Engineer: The target is an isochorismatase family protein from Anaerococcus: MEREIGSFFIEGYNFNKKTYDNKDNTLLLVIDLQEKLMPAIYESDKIIKNSACLLKVFEMYGIKKIATEQYPKGLGQSVDEIKENLDDENIFSKTSFDAITDEVSSYLKENKITNVIITGAETHICVYQTVRRLLFEGYKVFVVEDAVSSFNEKQKSLGLKAMSDMGASLVNTEMLMFDLASDAKDENFKEISKMVKNLRK

The starting antibody Fv, its heavy (HC) and light (LC) chains each numbered sequentially, is: VH: EVQLVQSGAEVKKPGASVKVSCKASGYILANFPMHWVRQAPGQGLEWIGYIFLIYRVKTYARKFQGRVTMTADTSTSTVYMELSSLRSEDTAVYYCARGLGPYSPAFAYWGQGTLVTVSS VL: DVQVTQSPSSLSASVGDRVTITCRSSQSLRDRKGINDLSWYLHKPGKAPQLLIYEASKRASGVPDRFSGSGSGTDFTLTISSLQPEDFATYYCQQGVYVPKTFGQGTKVEIK

Computed backbone of the complex, before any changes:
């Protein structure tokens, strides 16, 4: 039994093919970063900033991105920083905590998604249930630990541990950015480095 | 049967505060937003805000931000709306209201209303 | 904030008349699921408002068939096909898509 070894976006150990690109099968899923919910979320400014940064970077590399909204008629729409980086048709509403609704499931299948990168809130509720569902259905799941949160640090930490124990990979925003710009010769390397410096401030 | 029963009429002086209660029965308070709406004499309906306990969210219309506070006591199934720094234009009937369902924006259930009079 | 504006502000009518009230929104009230979340209420002095119509065209439980709602996007209509004595009241539209929730200014229906 051979294991594939690769990055988030560069698939695989393959002696006959030196580069194998997973970008076409990768999705960024932003869960419930909404106007009226965020004031109640621990480190909300940080996770919004990191999620918005990933949306911009994924656009640079042509990687698919969608968002969900829980009860937007009550909790508001996605915050401006998220909404301005997505087409309206790629924002899906829900009332379930699990973000894998029929509409999202159809999107995953139609676009042949195999790798899902998760940002959003709350880590121990909507994020946790979504990751559990995706892992059960056979997806590779990466949770961006500095782009998810809950109403306090303890609940965030418990959610992250539970998802890691289930088989999700915990990563951070910089890991993804530099995995995409994996060589200083990459045409976007200078812009990526500038964005990283802004995140660290 | 869903019922919303509000506290009685109040007369207040300018600068005071008022706290109106809304006791809910026939459903689990935390699972539905409770909205507050008022009507001043000769005026239309005006949305004040809501509290949604399951999400730990309180949202107020911009006009009332800083003067209104909503709280709840789940042991008595009661929501409170407190309006501070009262002015004569706050004279109104105040209603609590609940939607058709947990995520419905259509207010199917209303309290009987509480008249708050602010004497100048 | 999303504004909803009613027309007319008031009208006089007789029992049996057909009454039409319009509501216009400053933004589309079609949500992400394609539902037009516009509600209509009846309000009489001394009583709580009563929900008549939700989702633009659905009658609330117990509301008579003479009340109907139509419209989509930004333009909506409440119609009372044959006005009854108990229908003399003030009517409000309310948008449910955006926060804060907003009501129209009201339309007073008076006996002629």
């Amino acid at each position: 039994m051979e294991r594939e070894i690769g990055s988030f976006f560069i698939e695989g150990y393959n002696f006959n093919k030196k580069t194998y690109d997973n970008k076409d099968n990768t999705l960024l899923l932003v869960i419930d970063l909404q106007e009226k919910l965020m004031p109640a979320i621990y480190e909300s400014d940080k996770i919004i900033k990191n999620s918005a940064c990933l949306l911009k970077v994924f656009e640079m590399y042509g990687i698919k991105k969608i968002a969900t909204e829980q009860y937007p008629k009550g909790l508001g729409q996605s915050v401006d920083e998220i909404k301005e980086n997505l087409d309206d048709e790629n924002i899906f509403s829900k009332t379930s905590f699990d973000a894998i609704t029929d509409e999202v499931s159809s999107y995953l299948k139609e676009n042949k998604i195999t790798n899902v990168i998760i940002t959003g809130a709350e880590t121990h509720i909507c994020v946790y249930q979504t990751v559990r569902r995706l892992l059960f259905e056979g997806y590779k799941v990466f949770v961006v630990e500095d782009a998810v949160s809950s109403f306090n640090e303890k609940q965030k930490s418990l959610g992250l541990k539970a998802m890691s124990d289930m088989g999700a990979s915990l990563v951070n925003t910089e890991m993804l950015m530099f995995d995409l710009a994996s060589d200083a010769k990459d045409e976007n390397f200078k812009e990526i480095s500038k964005m990283v410096k802004n995140l660290r401030k | 049967e869903v019922q919303l029963v509000q506290s009685g009429a109040e007369v207040k002086k300018p600068g005071a505060s008022v706290k109106v209660s809304c006791k809910a029965s026939g459903y689990i308070l935390a699972n539905f937003p409770m909205h507050w709406v008022r009507q001043a004499p000769g005026q239309g309906l005006e949305w004040i805000g809501y509290i949604f306990l399951i999400y730990r969210v309180k949202t107020y219309a911009r006009k009332f931000q800083g003067r209104v506070t909503m709280t709840a006591d789940t042991s008595t199934s009661t929501v409170y709306m407190e309006l501070s720094s009262l002015r004569s234009e706050d004279t109104a009937v105040y209603y609590c209201a609940r939607g058709l369902g947990p995520y419905s924006p259509a207010f199917a259930y209303w309290g009987q209303g509480t008249l708050v009079t602010v004497s100048s | 904030d999303v504004q909803v504006t009613q027309s007319p502000s008031s009208l006089s009518a007789s029992v049996g008349d057909r009454v039409t009230i319009t509501c216009r929104s400053s933004q589309s009230l079609r949500d992400r699921k394609g539902i037009n979340d516009l509600s209509w209420y009846l309000h009489k002095p001394g009583k709580a408002p009563q929900l008549l119509i939700y989702e633009a065209s659905k009658r609330a439980s117990g509301v008579p068939d003479r009340f109907s709602g139509s419209g989509s996007g930004t333009d909506f209509t409440l119609t009372i096909s044959s006005l009854q004595p108990e229908d003399f009241a003030t009517y409000y539209c309310q948008q449910g898509v955006y926060v804060p929730k907003t009501f129209g200014q009201g339309t007073k229906v008076e006996i002629k």

Analyst: All structures here are predicted, and every binding outcome is computed from them rather than measured.

Engineer: What does HC T59Q + LC V99E do?

Analyst: It is strongly disfavored by the calculation. In the parent, HC Thr59 and LC Val99 both rest against target Lys36, and the valine also meets target Gly74. Longer polar side chains may fit poorly there, even though glutamate could pair with lysine. The candidate has no reliable pose in which to check that.

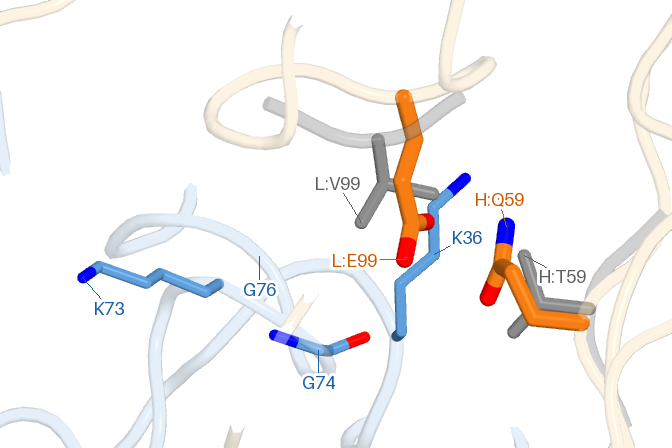
HC T59Q + LC V99E, laid onto the parent's pose near target Lys36 and Gly74, with old side chains gray, new ones orange and target residues blue. These views use one predicted model apiece and draw its polar contacts as dashes; a bond that most other predictions lack is treated as absent in the text.

Engineer: How about HC R56I + LC K101Y?

Analyst: That pair is predicted to be highly deleterious. HC Arg56 lies against target Phe151, and LC Lys101 hydrogen-bonds to the backbone of target Lys73. Both substitutions remove a long, flexible, positive side chain that may be needed to reach its partner, though the new contacts are uncertain.

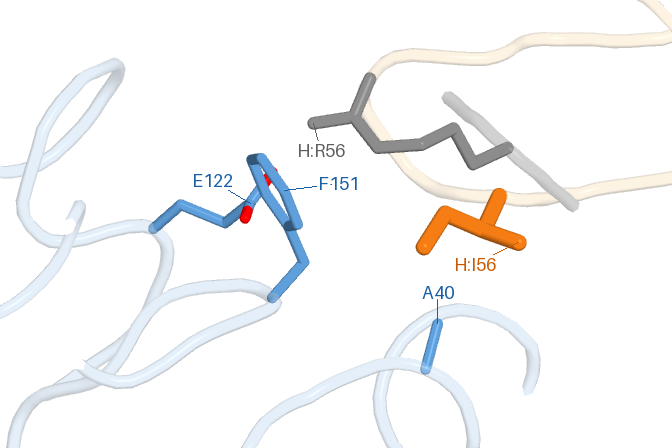
HC R56I beside target Ala40, Glu122 and Phe151.

Engineer: And HC Y103L + LC V99K?

Analyst: It is computed to be very unfavorable, with no dependable pose. HC Tyr103 in CDR-H3 packs against target Tyr71 and Thr95, and leucine lacks its broad ring. Lysine at LC 99 would also bring a positive charge near target Lys36. Either could account for the loss.

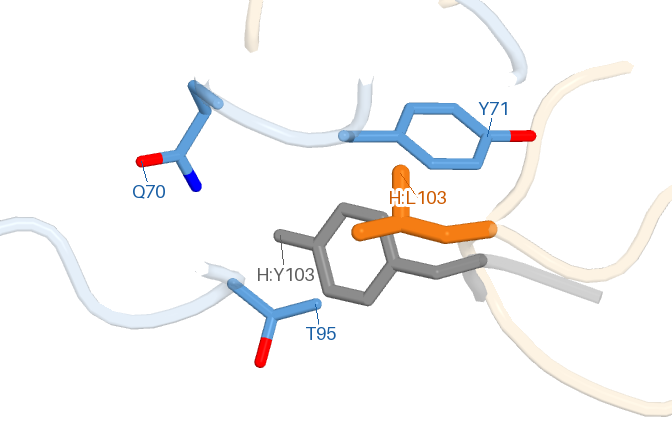
HC Y103L, laid onto the parent's pose, with target Gln70, Tyr71 and Thr95.

Engineer: What happens with HC Y50F + LC D37S?

Analyst: This candidate is disfavored. HC Tyr50 hydrogen-bonds to the backbone of target Gly74, and LC Asp37 forms a salt bridge with target Lys73. Phenylalanine lacks the hydroxyl and serine lacks the charge, so both interactions are presumably lost, although the candidate cannot be placed with confidence.

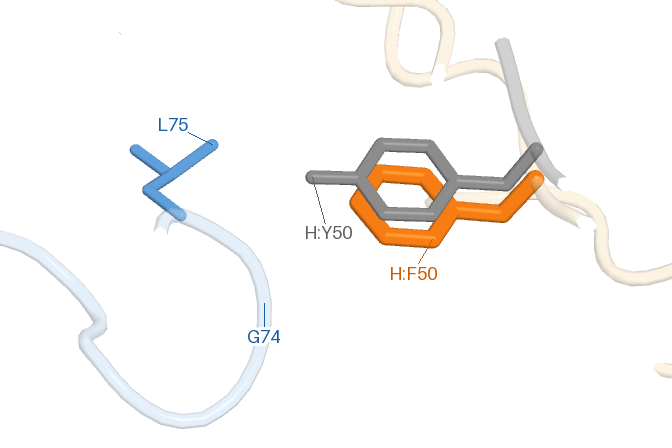
HC Y50F next to target Gly74 and Leu75.

Engineer: Where does HC Y50L + LC R32Y land?

Analyst: The calculation strongly disfavors it. LC Arg32 in CDR-L1 pairs with target Glu69 and lies along target Ile91 and Ser93. Tyrosine cannot supply that charge, and leucine at HC 50 cannot make the side-chain hydrogen bond to target Gly74. With no trustworthy pose, these remain inferences from the parent.

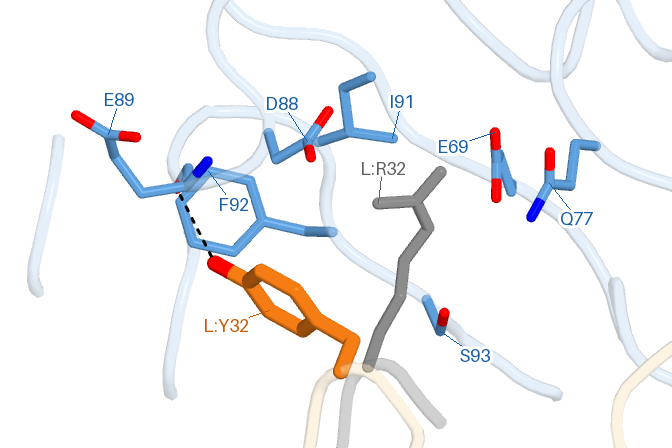
LC R32Y among target Glu69, Asp88, Ile91 and Ser93.

Engineer: What about HC F52W + HC I54F?

Analyst: It is predicted to be highly beneficial and becomes the parent. In CDR-H2, Trp52 keeps the old phenylalanine's contact with target Tyr71 and also reaches target Leu75. HC Ile54 has no consistent partner, whereas Phe54 packs against target Phe97. HC Tyr55 gives up its own contact with that residue, and HC Pro105 leaves target Lys73. The larger rings probably cover this hydrophobic patch more fully, but their contributions cannot be separated.

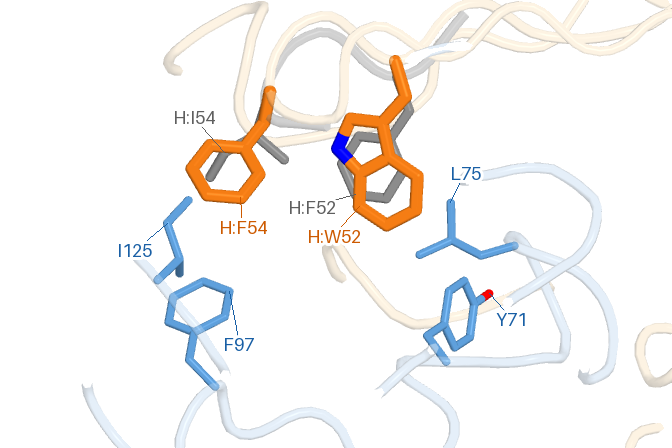
HC F52W + HC I54F with target Tyr71, Leu75 and Phe97.

Engineer: How does LC D31E + LC Y98N compare?

Analyst: It is predicted to be neutral, so the parent stays. Glutamate at LC 31 keeps the aspartate's packing and salt bridge with target Lys73, which suggests that either acid can serve. LC 98 only grazes that lysine, whether tyrosine or asparagine.

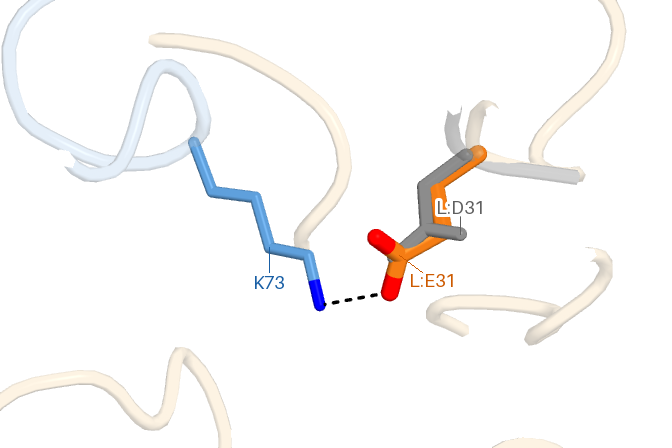
LC D31E beside target Lys73.

Engineer: And HC Y50G + LC D31N?

Analyst: That is computed to be very unfavorable, and no convincing pose emerges. Glycine removes the HC Tyr50 side chain that bonds to the backbone of target Gly74. Asparagine resembles LC Asp31 in shape but cannot form its salt bridge with target Lys73. Either loss could loosen the hold on this target loop.

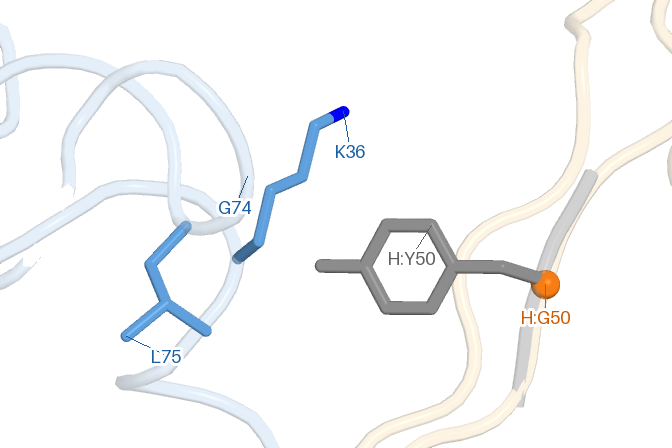
HC Y50G, laid onto the parent's pose, near target Lys36, Gly74 and Leu75.

Engineer: What does LC V97Q + LC K101R give?

Analyst: The calculation favors it, and both substitutions carry forward. In CDR-L3, Val97 only brushes target Pro72 and Lys73, while Gln97 packs against the lysine. LC Arg101 keeps the hydrogen bond to the target Lys73 backbone and adds one to target Tyr71. Arginine's branched head can donate to several partners, which may help, though the glutamine could contribute too.

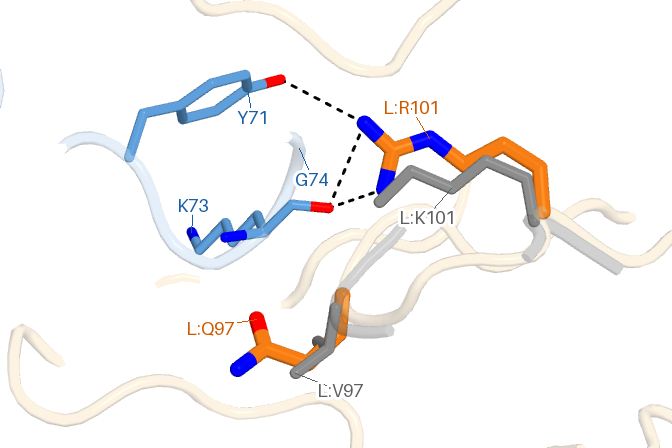
LC V97Q + LC K101R with target Tyr71, Lys73 and Gly74.

Engineer: How does HC F54R + HC V57T fare?

Analyst: It is predicted to be deleterious. HC Arg54 hardly reaches target Phe97, and HC Tyr55 resumes that contact. HC Thr57 trades valine's packing against target Lys36 and Leu37 for a hydrogen bond to the Lys36 backbone. The new contacts apparently do not make up for the lost nonpolar packing.

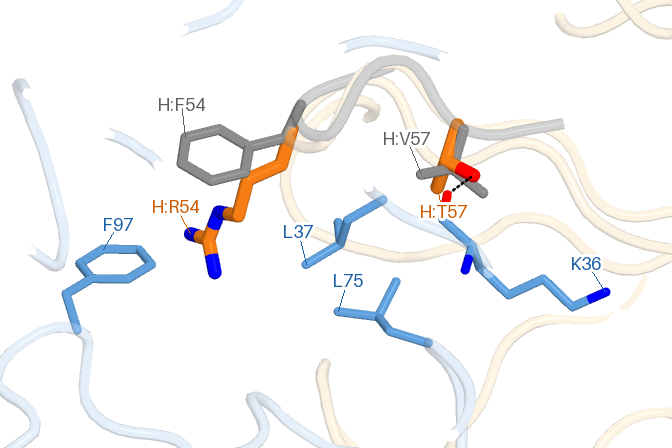
HC F54R + HC V57T near target Lys36, Leu37 and Phe97.

Engineer: What about HC V57A + LC K33Y?

Analyst: The computed effect is neutral, and neither is kept. HC Ala57 gives up the packing against target Lys36 and Leu37. LC Lys33 only skims target Ser93 and Glu103 in this parent, whereas Tyr33 hydrogen-bonds to the Ser93 backbone and to Glu103. LC Arg32 loses its bond to the target Asp88 backbone but gains target Phe92 and Glu103, and the HC Tyr103 backbone bonds to target Tyr71. Gains and losses may cancel.

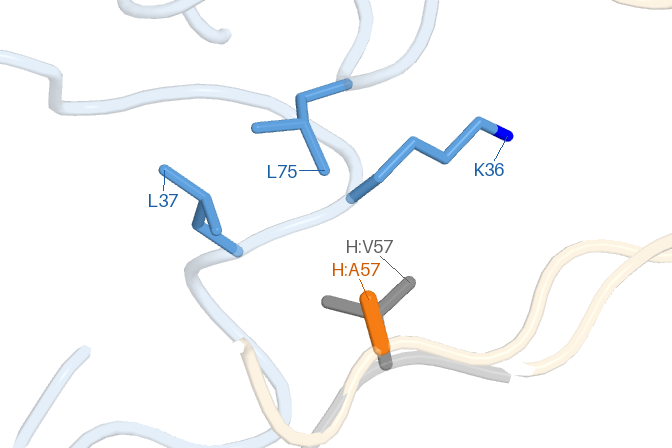
HC V57A beside target Lys36, Leu37 and Leu75.

Engineer: And HC S104T + HC P105G?

Analyst: This is also predicted to be neutral, leaving the parent in place. Both original CDR-H3 residues touch target Tyr71 only lightly, as does the new glycine. HC Thr104 hydrogen-bonds to it through its own backbone, while LC Asp37 loses packing against target Lys73. Small side chains seem to be tolerated here.

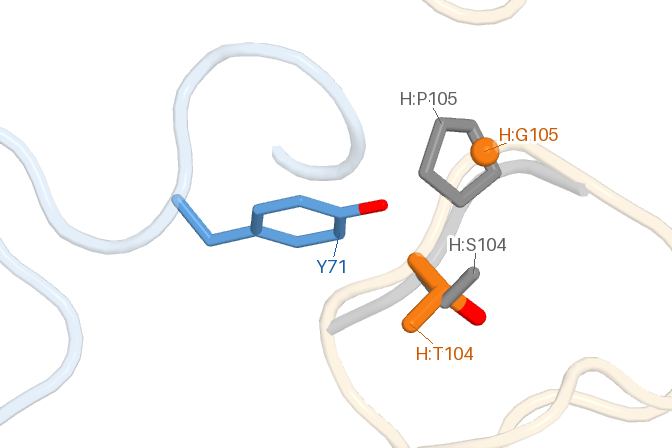
HC S104T + HC P105G next to target Tyr71.

Engineer: What comes of HC Y103F + HC P105F?

Analyst: It is strongly disfavored by the calculation. HC Phe103 still packs against target Tyr71 and Thr95, and its backbone bonds to Tyr71. HC Phe105 goes beyond proline's light touch to press against target Tyr71, Lys73 and Gly74. However, HC Thr59 loses target Lys36, LC Val99 loses target Gly74, and LC Arg101 loses its bond to target Tyr71. The added ring may displace its neighbors, though the missing hydroxyl at HC 103 could also matter.

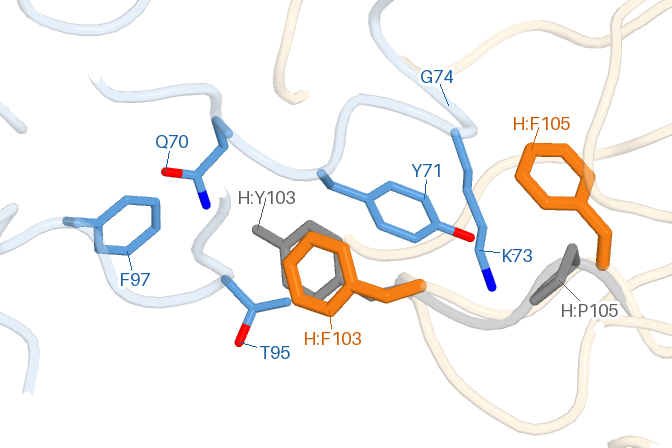
HC Y103F + HC P105F with target Tyr71, Lys73, Gly74 and Thr95.

Engineer: How about HC V57I + LC G96I?

Analyst: The pair is predicted to be highly deleterious. HC Ile57 makes only glancing contacts where valine packs against target Lys36 and Leu37, and LC 96 stays marginal to target Lys73. Elsewhere, HC Tyr55 loses target Gln70, and LC Arg32 loses its bond to the target Asp88 backbone. Extra bulk, or the loss of glycine's flexibility, may shift the loops, but the contacts do not clearly explain so large a drop.

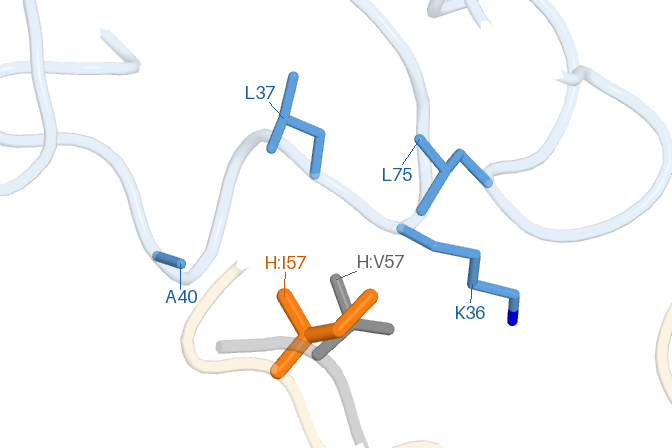
HC V57I among target Lys36, Leu37, Ala40 and Leu75.

Engineer: What does HC Y55R + HC P105L do?

Analyst: It is computed to be unfavorable, and the antibody sits differently. HC Tyr55 packs against target Leu37, Gln70 and Leu75 and hydrogen-bonds to Gln70. Arginine instead meets target Val79 and pairs with target Glu81, while HC Leu105 loses even proline's faint contact. A charged side chain may be ill suited to the tyrosine's largely nonpolar site.

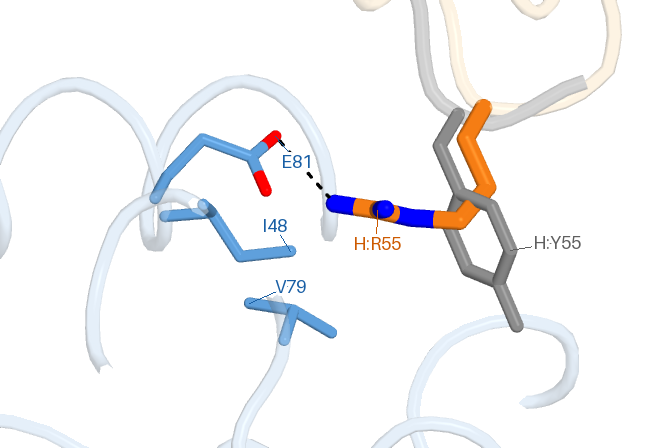
HC Y55R, with the parent laid onto the new pose, near target Ile48, Val79 and Glu81.

Engineer: And LC Q97L + LC R101K?

Analyst: The calculation disfavors it. LC Leu97 packs against target Lys73 as glutamine does. LC Lys101 retains the bond to that residue's backbone but loses the one to target Tyr71, which now bonds to the HC Ser104 backbone. This points toward a useful role for arginine, although the substitution is not isolated.

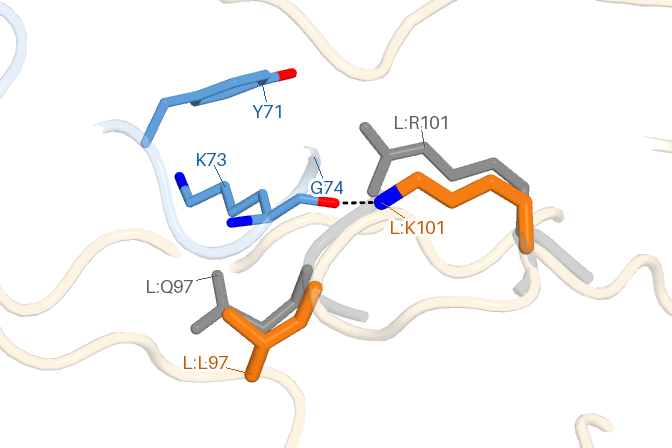
LC Q97L + LC R101K with target Tyr71, Lys73 and Gly74.

Engineer: How does LC Q97V + LC P100E fare?

Analyst: It is predicted to be beneficial and becomes the parent. LC 97 returns to valine and only grazes target Lys73, while LC 100 has no stable contact as proline or glutamate. Elsewhere, the HC Ser104 backbone bonds to target Tyr71, LC Arg32 gains a salt bridge with target Glu69 and packing against target Ile91, and HC Tyr55 loses target Gln70. The substituted residues' own contacts do not explain the gain, so it may be indirect.

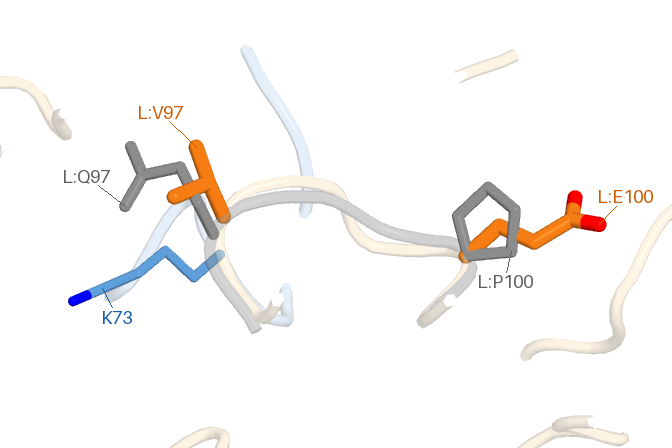
LC Q97V + LC P100E with target Lys73.

Engineer: Which candidate is best overall?

Analyst: That last one, which is strongly favored over the start and has a confidently predicted interface. It carries HC F52W + HC I54F + LC P100E + LC K101R: VH: EVQLVQSGAEVKKPGASVKVSCKASGYILANFPMHWVRQAPGQGLEWIGYIWLFYRVKTYARKFQGRVTMTADTSTSTVYMELSSLRSEDTAVYYCARGLGPYSPAFAYWGQGTLVTVSS VL: DVQVTQSPSSLSASVGDRVTITCRSSQSLRDRKGINDLSWYLHKPGKAPQLLIYEASKRASGVPDRFSGSGSGTDFTLTISSLQPEDFATYYCQQGVYVERTFGQGTKVEIK

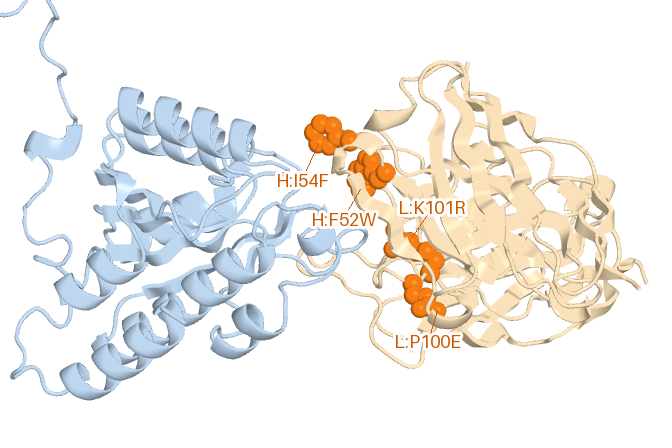
The final complex, with the target pale blue, the binder pale orange and side chains that differ from the start as orange spheres.

Engineer: What does this target want from a binder?

Analyst: The predictions favor a polar grip on the target loop from Tyr71 to Gly74. That means acids at LC 31 and LC 37 for target Lys73, tyrosine at HC 50 for the Gly74 backbone, and arginine at LC 101 to bridge Tyr71 and the Lys73 backbone. LC Arg32 adds salt bridges to target Glu69 and Asp88.

They also favor aromatic packing, with HC Trp52, Phe54, Tyr55 and Tyr103 covering target Tyr71, Leu75, Phe97, Leu37 and Thr95. HC Arg56 lies against target Phe151, and compact side chains at HC 57, HC 59 and LC 99 suit the surface around target Lys36.

Candidates are disfavored when they strip the charges around target Lys73, put arginine at HC 54 or HC 55, or add bulk at HC 105 or LC 96. Because the substitutions come in pairs, each preference at a single position remains an inference.